# Reading a nanobody interface, swap by swap

The starting design was a nanobody modelled against a virulence factor domain-containing protein from Chloroflexota, possibly a single domain of it.

Target sequence: MAEVRILYWKEVPSQVQARDGRNEFSVLLQERFQQGIDSIAMQDGSFGTDQYLDGWQWGDYKKIKGSADDVSKKLAKTIEENYPKNFTQLILKMNKDGTRNPLPGGTDHWIG

Starting nanobody: EVQLVESGGGLVQAGGSLRLSCVASGILNPSLPSAWYRQPPGNERDWVATIVRSYTFYADSVKGRFTVSRDNAKNTLYLQMNSLEPEDTATYYCWDAGYDIWGQGTLVTVSS

A model of the two together, with the target as the first chain:
């Protein structure tokens, strides 16, 4: 059994980390996630301040069958394949509409 | 287990310079933010500087005097501190978003 968690900036995933016993494995998501985070942070005015750093949070660990290596790679791939290519625009629209949930898990329905 | 180890602190006269290093035992991904914080004696830990990708940001109190940089090949974060003042006296800590850890800190004492 592995335990897996996601590093978020607000609701946007950036990295998957998994552990099984003493082994820990981290998989950084595709560059578009970090670029999208920066774009959103520029729009809310936090980029370039300590408030940008405050947005970085780990989600809770979840138990999944498999090795940490396999579980982390599979979850990262699932996120990369399923998360909308235009997520920056979608999140900014939700922000304007007042429907944004800017916390870990707030867009997990996009992952599958 | 990934660790962050700060070094380079010491006693320096006002107007002097020091260069701090933070060496990680794991990979520091430049797409995630790294930062320096400091804790003056008897006070809270304050943000000093951030580096993420090609961007650098500074607290107002250190702009123009401090420079944050990193060497990706060495997994090392640096803080160049120039024109030091007694109010810069603090324990300096590095932090990285990709790991849920802080370093042990390195003490900088600036004498008048």
């Amino acid at each position: 059994m592995a335990e897996v968690r996601i590093l978020y900036w607000k609701e946007v995933p950036s990295q998957v980390q998994a552990r099984d016993g003493r082994n820990e494995f981290s998989v950084l998501l595709q560059e578009r996630f970090q670029q999208g985070i920066d774009s959103i942070a520029m729009q809310d005015g936090s980029f370039g301040t300590d408030q940008y750093l405050d947005g970085w949070q780990w989600g809770d660990y979840k138990k999944i069958k498999g090795s940490a290596d396999d579980v982390s790679k599979k979850l990262a791939k699932t996120i990369e394949e399923n998360y909308p290519k235009n997520f920056t625009q979608l999140i900014l629209k939700m922000n304007k509409d007042g429907t944004r949930n800017p916390l870990p898990g707030g867009t997990d329905h996009w992952i599958g | 287990e990934v660790q962050l180890v700060e070094s380079g602190g010491g006693l320096v006269q006002a107007g002097g310079s020091l260069r701090l290093s933070c060496v990680a035992s794991g990979i520091l991904n430049p797409s995630l933010p790294s930062a320096w914080y400091r804790q003056p004696p008897g006070n809270e830990r304050d943000w000093v500087a951030t580096i993420v990708r090609s961007y650098t940001f500074y607290a107002d109190s250190v702009k123009g005097r401090f420079t944050v940089s990193r060497d990706n090949a060495k997994n090392t974060l640096y803080l160049q501190m120039n024109s030091l003042e007694p109010e810069d006296t603090a324990t300096y800590y590095c932090w990285d978003a990709g790991y849920d850890i802080w370093g042990q800190g390195t003490l900088v004492t600036v004498s008048s």

All structures and binding outcomes here were estimated by computation, and none was measured. Residues are numbered sequentially along each chain, without an antibody numbering scheme.

The nanobody engaged the target with its three CDR loops and part of its framework. In CDR1, Leu32 and Pro33 covered a hydrophobic patch formed by the target's Leu7, Leu28, Tyr52, Leu53 and Trp56. CDR2 met the target's Glu31 through Arg53, and its Phe47 through Tyr55 and Phe57. CDR3 lay along the target's strands at Gln15, Trp56 and Trp58, while framework Tyr37 and Trp47 rested on the stretch from target Thr49 to Leu53. Each candidate was built from the best design so far, the incumbent, and compared with it.

## The three binding loops

The first candidate paired R53Y with Y55D, and its predicted affinity was far lower than the incumbent's. The binder's Arg53 had formed a salt bridge with target Glu31, and its Tyr55 had leaned on target Met42 and Phe47. The variant could not be placed reliably. Removing a positive charge and adding a negative one near the target's acidic helix was plausibly unfavorable, though neither swap was isolated.

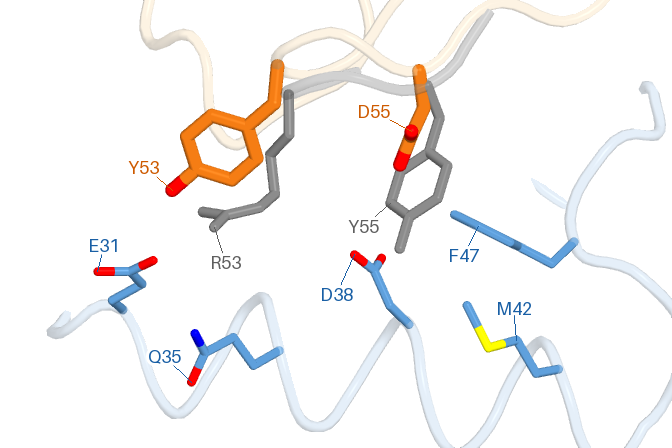
R53Y and Y55D laid onto the earlier pose near target Glu31, Asp38, Met42 and Phe47, with old side chains gray, new ones orange and target residues blue. Only one of the repeated predictions is pictured each time, with dashes for its possible hydrogen bonds; the discussion ignores those that don't recur across predictions.

The S34T mutant was expected to bind less avidly than the incumbent. Neither serine nor threonine at this CDR1 position touched the target consistently, yet the neighbors shifted. Binder Pro33 lost target Tyr52, and binder Ala97 left target Trp56 while gaining a backbone hydrogen bond to Trp58. Other contacts appeared too, so the extra methyl group may have acted indirectly, by reshaping the loops.

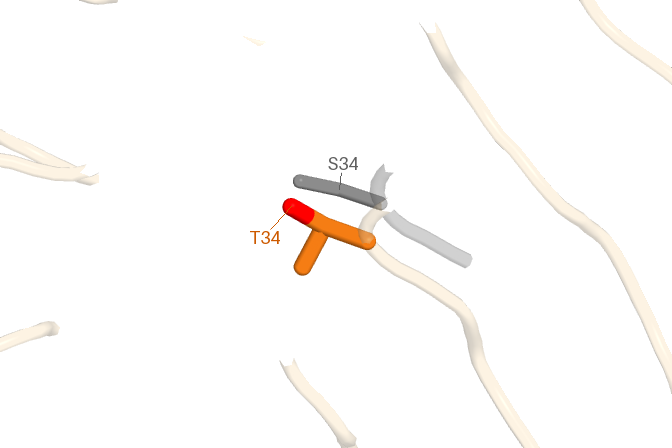
S34T, with no target residue close enough to be drawn.

Incorporating A97F and D100E was predicted to reduce affinity sharply. In CDR3, Ala97 had sat against target Trp56 and Asp100 against target Trp58, but the variant had no dependable binding geometry. A phenyl ring may have been too large for the space alanine occupied, although the longer acid could also have contributed.

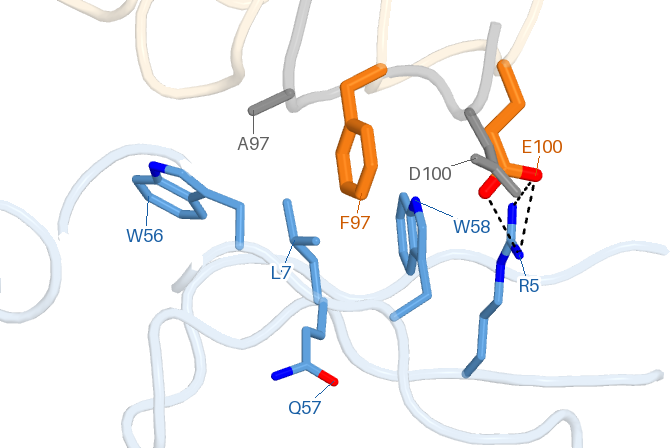
A97F and D100E beside target Arg5, Leu7, Trp56 and Trp58.

With L32Y and F57Y, modelled affinity was much lower than the incumbent's. Binder Leu32 had nestled among target Leu7, Leu28 and Trp56, and binder Phe57 had covered target Phe47 and Gly48. No convincing complex emerged. Both swaps brought a hydroxyl to a largely nonpolar contact, where burial without a hydrogen-bonding partner is costly.

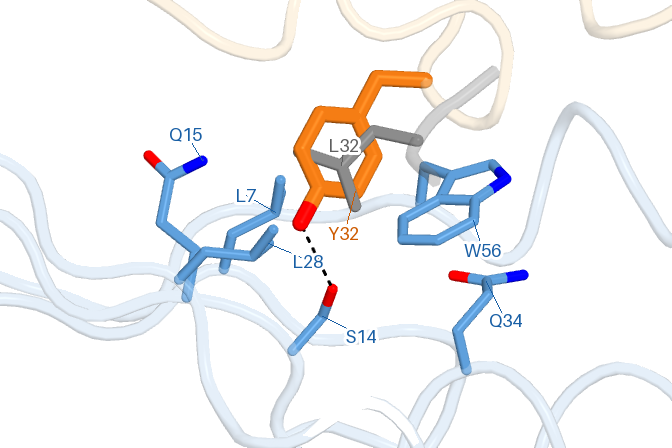
L32Y among target Leu7, Gln15, Leu28 and Trp56.

## CDR2 and CDR1 against the target's helices and strands

The R53K mutant was expected to hold the target less tightly than the incumbent. The binder's lysine kept the salt bridge to target Glu31 and also reached Asp38, so the contacts did not explain the decline. Arginine's broad, flat guanidinium group may simply have suited this surface better than a compact amine.

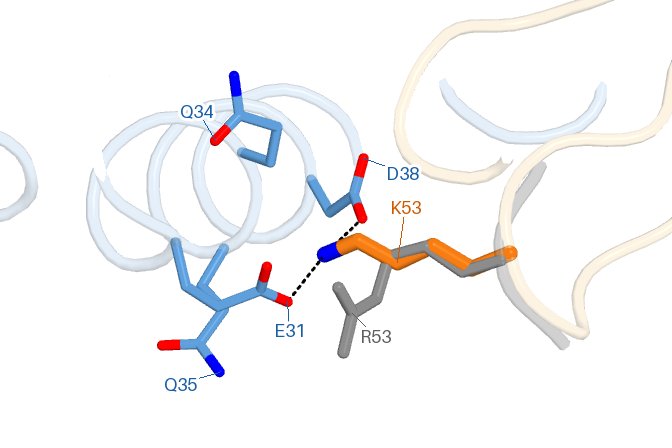
R53K near target Glu31, Gln34, Gln35 and Asp38.

Introducing Y55A was predicted to weaken binding. The binder's tyrosine had lain against target Met42 and Phe47, whereas alanine made no lasting contact. The likely cost was the loss of a ring that shielded these hydrophobic side chains from water.

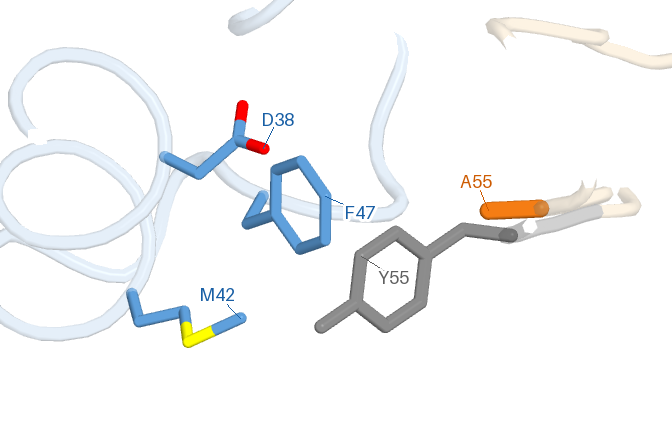
Y55A opposite target Asp38, Met42 and Phe47.

The L32I variant's computed affinity was about the same as the incumbent's. The binder's isoleucine met target Leu7, Leu28 and Trp56, just as leucine had. The patch apparently accepted either branching pattern at this size. With no advantage shown, leucine stayed.

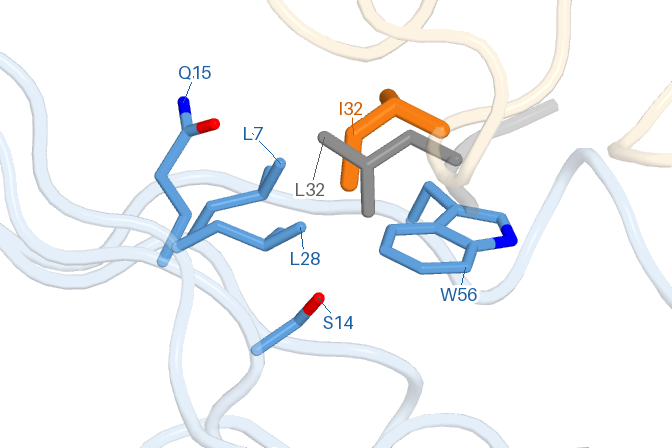
L32I facing target Leu7, Leu28 and Trp56.

The candidate carrying S31Y and S54D was expected to bind less well than the incumbent. Binder Ser31 had only grazed target Leu28 and Gln34, while tyrosine pressed against both and against Glu31. Binder position 54 stayed clear of the target, and binder Ala97 lost its contact with target Trp56. The tyrosine may have displaced the binder, or the new acid may have been unwelcome near an acidic surface.

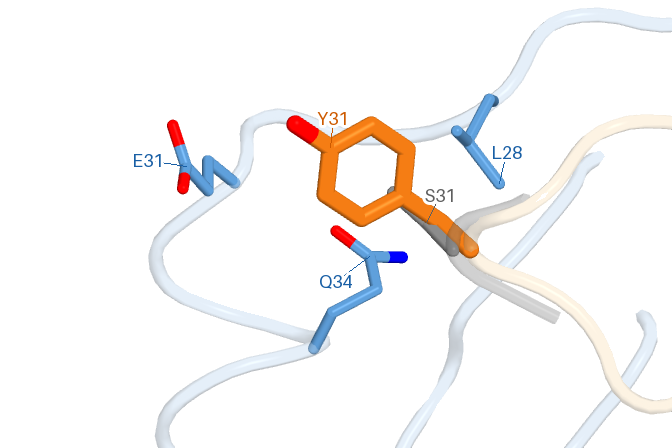
S31Y beside target Leu28, Glu31 and Gln34.

## CDR1 and CDR3 around the target's Leu28 and Gln15

Combining L32F with G98V was predicted to cut affinity severely. Binder Leu32 had occupied the hydrophobic patch, and the backbone of binder Gly98 had hydrogen-bonded to target Gln15. The variant's position on the target was unresolved. An aromatic ring at 32 had again accompanied a large drop, but again with a second swap that might have been responsible.

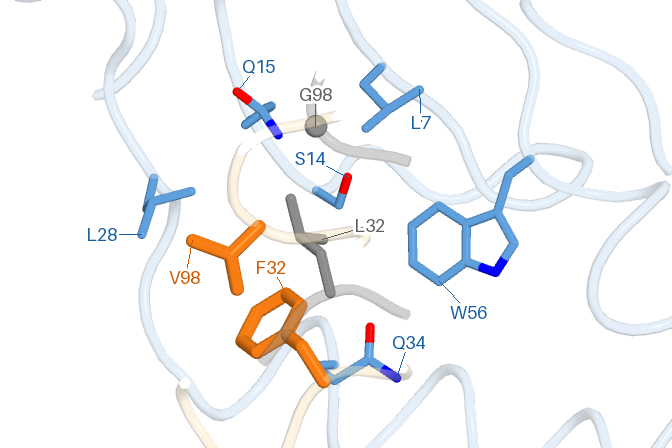
The L32F and G98V candidate near target Leu7, Gln15, Leu28 and Trp56.

For S31Y together with D100N, predicted affinity fell below the incumbent's. The binder's Tyr31 hydrogen-bonded to target Glu31 and lay against Gln34, while its Asn100 kept the contact with target Trp58. These contacts gave no clear reason for the loss. Both candidates with Tyr31 had now ranked lower, which cast suspicion on it without isolating it.

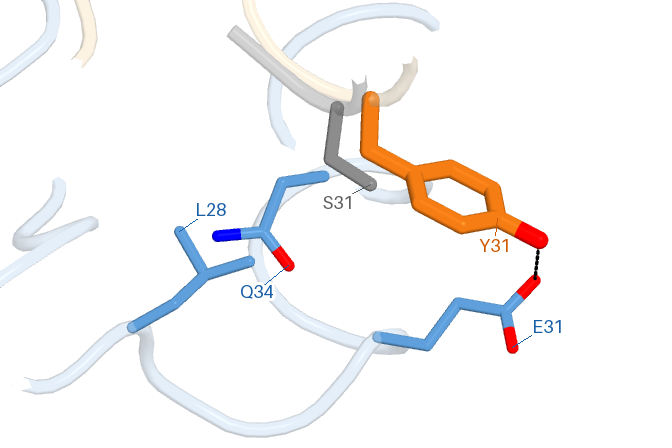
S31Y, here from the D100N pairing, with target Leu28, Glu31 and Gln34.

The G98D mutant was expected to bind far less avidly than the incumbent. Where binder Gly98 had offered its backbone to target Gln15, aspartate left no trustworthy model of the complex. Glycine allows backbone angles that other residues resist, and the loop may have needed them. A charge near target Leu7 could have added to the penalty.

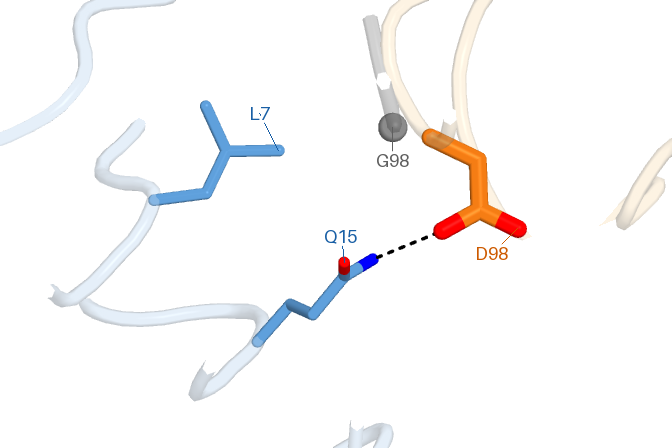
G98D next to target Leu7 and Gln15.

Incorporating S31P and Y55F was predicted to boost affinity, and this candidate became the incumbent. The binder's proline settled against target Leu28 and Gln34, which serine had only brushed. Its Phe55 kept target Phe47 but gave up Met42. Binder Trp95 also gained target Trp56, and binder Asp100 reached target Arg5. Both swaps made the contact surface less polar, a plausible benefit, but their shares could not be separated.

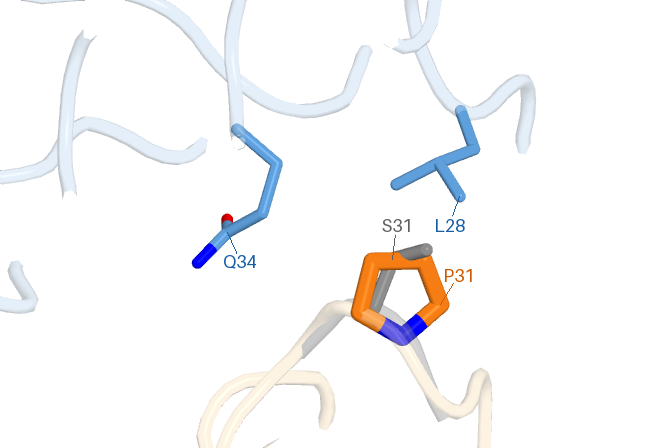
S31P against target Leu28 and Gln34.

With P31L and D100V added, modelled affinity was higher again, and both swaps were carried forward. Binder Leu31 spanned target Leu28, Glu31 and Gln34. Binder Val100 stayed on target Trp58, giving up the aspartate's salt bridge with Arg5. The backbones of binder Gly98 and Tyr99 hydrogen-bonded to target Gln15 and Trp58 respectively, and binder Arg53 settled against target Asp38. Meanwhile, binder Asn29 loosened from target Leu28, and binder Leu32 from target Leu7. Nonpolar coverage and a better seated CDR3 apparently outweighed those losses.

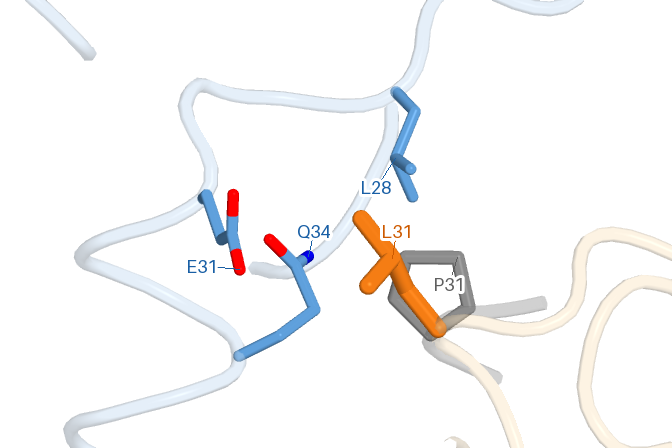
P31L alongside target Leu28, Glu31 and Gln34.

## The target's Phe47 loop and the Leu28–Trp56 patch

The N29V and F57M double mutant was expected to bind much more weakly than the incumbent. Binder Asn29 had only skimmed target Leu28, whereas binder Phe57 had covered target Phe47 and Gly48. The variant could not be positioned with confidence. Replacing a flat ring with flexible methionine seemed the likelier cause, since that position had more contact to lose.

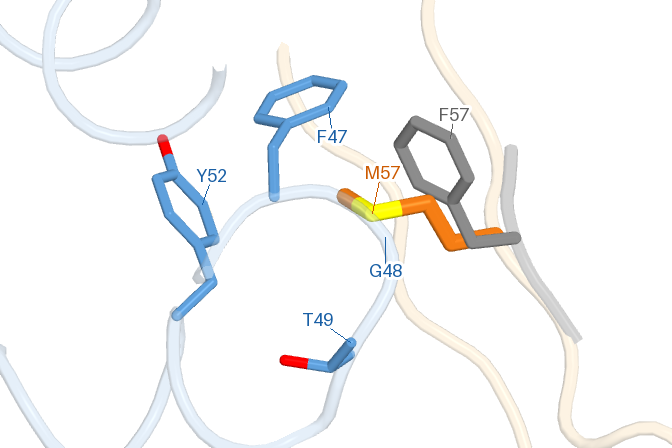
F57M near target Phe47, Gly48, Thr49 and Tyr52.

Making V52Y and F57Q together was predicted to lower affinity steeply. Binder Val52 and Phe57 both lay against target Phe47 in the incumbent, and the variant yielded no credible arrangement. Tyrosine may have crowded the site, while glutamine put a polar amide where a ring had been.

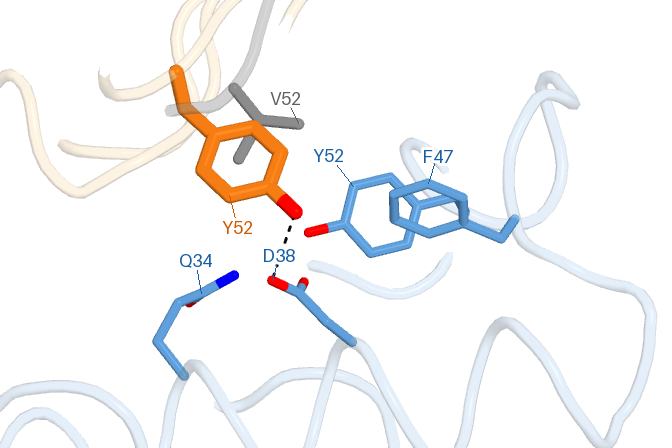
V52Y among target Gln34, Asp38, Phe47 and Tyr52.

The computed affinity of the N29W and A97V variant was far below the incumbent's. Binder Trp29 rested on target Leu28, and binder Val97 touched target Leu7 as well as Trp56. However, the CDR3 backbone hydrogen bonds to target Gln15 and Trp58 disappeared, as did the packing of binder Arg53 against target Asp38. This suggested that added bulk had pushed CDR3 out of place.

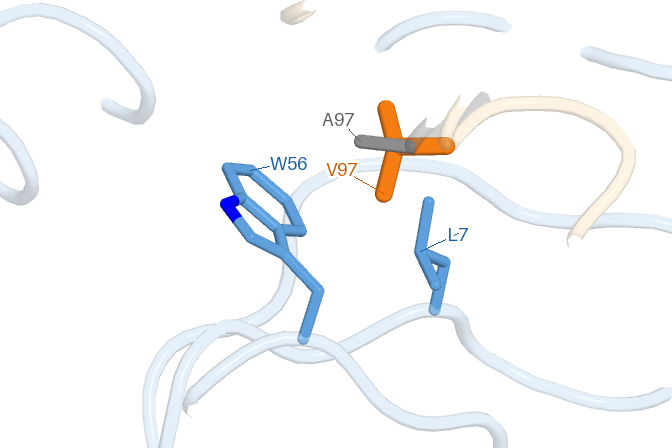
A97V beside target Leu7 and Trp56.

The G98W mutant was expected to bind less strongly than the incumbent. The binder's tryptophan kept the backbone hydrogen bond to target Gln15 and spread over Gln15, Ser26 and Leu28. There was evidently room for a side chain, and the contacts did not account for the loss. Backbone strain on giving up glycine would fit the tryptophan, aspartate and valine results alike.

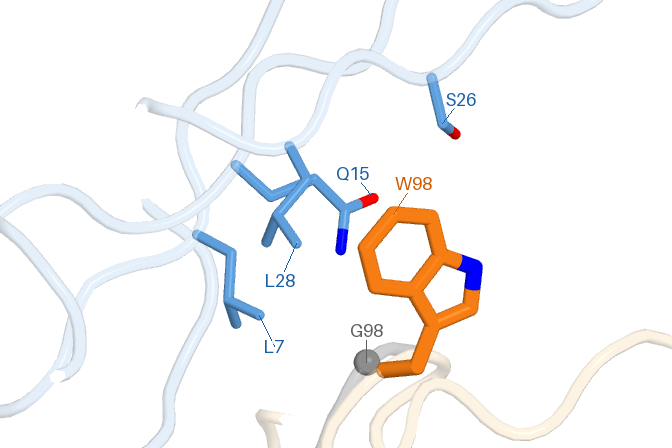
G98W with target Leu7, Gln15, Ser26 and Leu28.

Incorporating P33I and F55S was predicted to reduce affinity greatly. Binder Pro33 had fitted against target Tyr52, Leu53 and Trp56, and binder Phe55 against target Phe47. No reliable bound structure was obtained. Serine removed a ring whose loss had already been unfavorable in Y55A, and isoleucine may also have disturbed a loop shaped by proline.

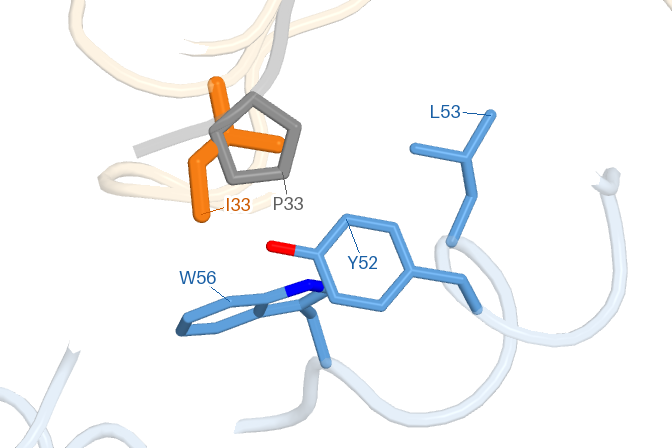
P33I laid onto the earlier pose beside target Tyr52, Leu53 and Trp56.

With N29W alone, predicted affinity was higher than the incumbent's, and the swap was kept. The binder's tryptophan lay against target Leu28, which asparagine had scarcely reached, probably burying more nonpolar surface. The result also clarified the earlier pairing with A97V. The same tryptophan on the same background was favorable by itself, so that large drop pointed to Val97, alone or in combination with it.

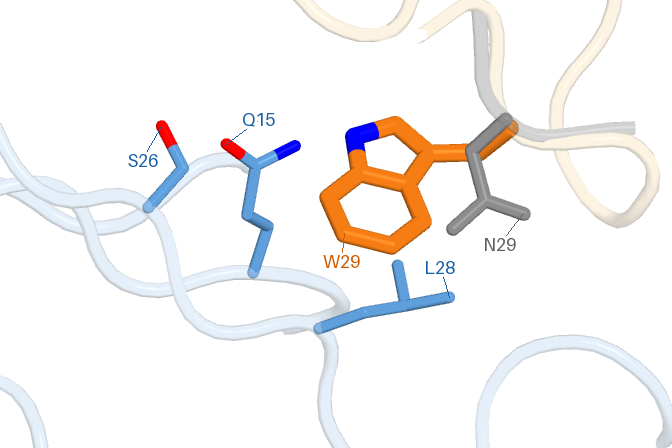
N29W near target Gln15, Ser26 and Leu28.

## The whole interface

The N29W candidate was the best overall. It differed from the start by N29W, S31L, Y55F and D100V, had a confidently modelled interface, and was predicted to bind far better.

Final nanobody: EVQLVESGGGLVQAGGSLRLSCVASGILWPLLPSAWYRQPPGNERDWVATIVRSFTFYADSVKGRFTVSRDNAKNTLYLQMNSLEPEDTATYYCWDAGYVIWGQGTLVTVSS

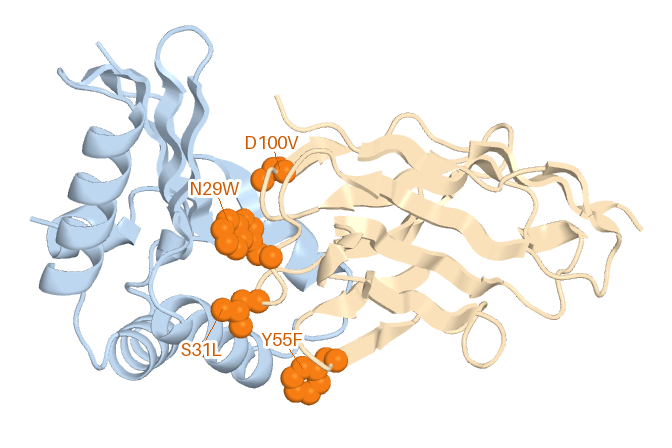
The final complex, with the target pale blue, the binder pale orange and side chains that differ from the start as orange spheres.

The predictions favored a mostly hydrophobic face against this target. Around target Leu28, that meant tryptophan at binder position 29, leucine at 31, and leucine or isoleucine at 32. Binder Pro33 and Trp95 covered target Leu53 and Trp56, with Ala35 and Tyr37 also on Leu53. Target Phe47 was best served by binder Val52 and phenylalanines at 55 and 57, while the acidic helix preferred arginine to lysine at binder 53, which ended in a salt bridge with target Asp38. In CDR3, the favored arrangement kept alanine at 97 and glycine at 98, with backbone hydrogen bonds to target Gln15 and Trp58, and placed valine at 100 against Trp58.

The predictions argued against enlarging binder positions 34, 97 or 98, and against removing the ring at 55. Tyrosine at 31, aromatics at 32, new acids in CDR2 and replacements at 33, 52 or 57 also fared poorly, though only in paired swaps. Added contacts alone were a poor guide, since several candidates gained them and were still predicted to bind less well.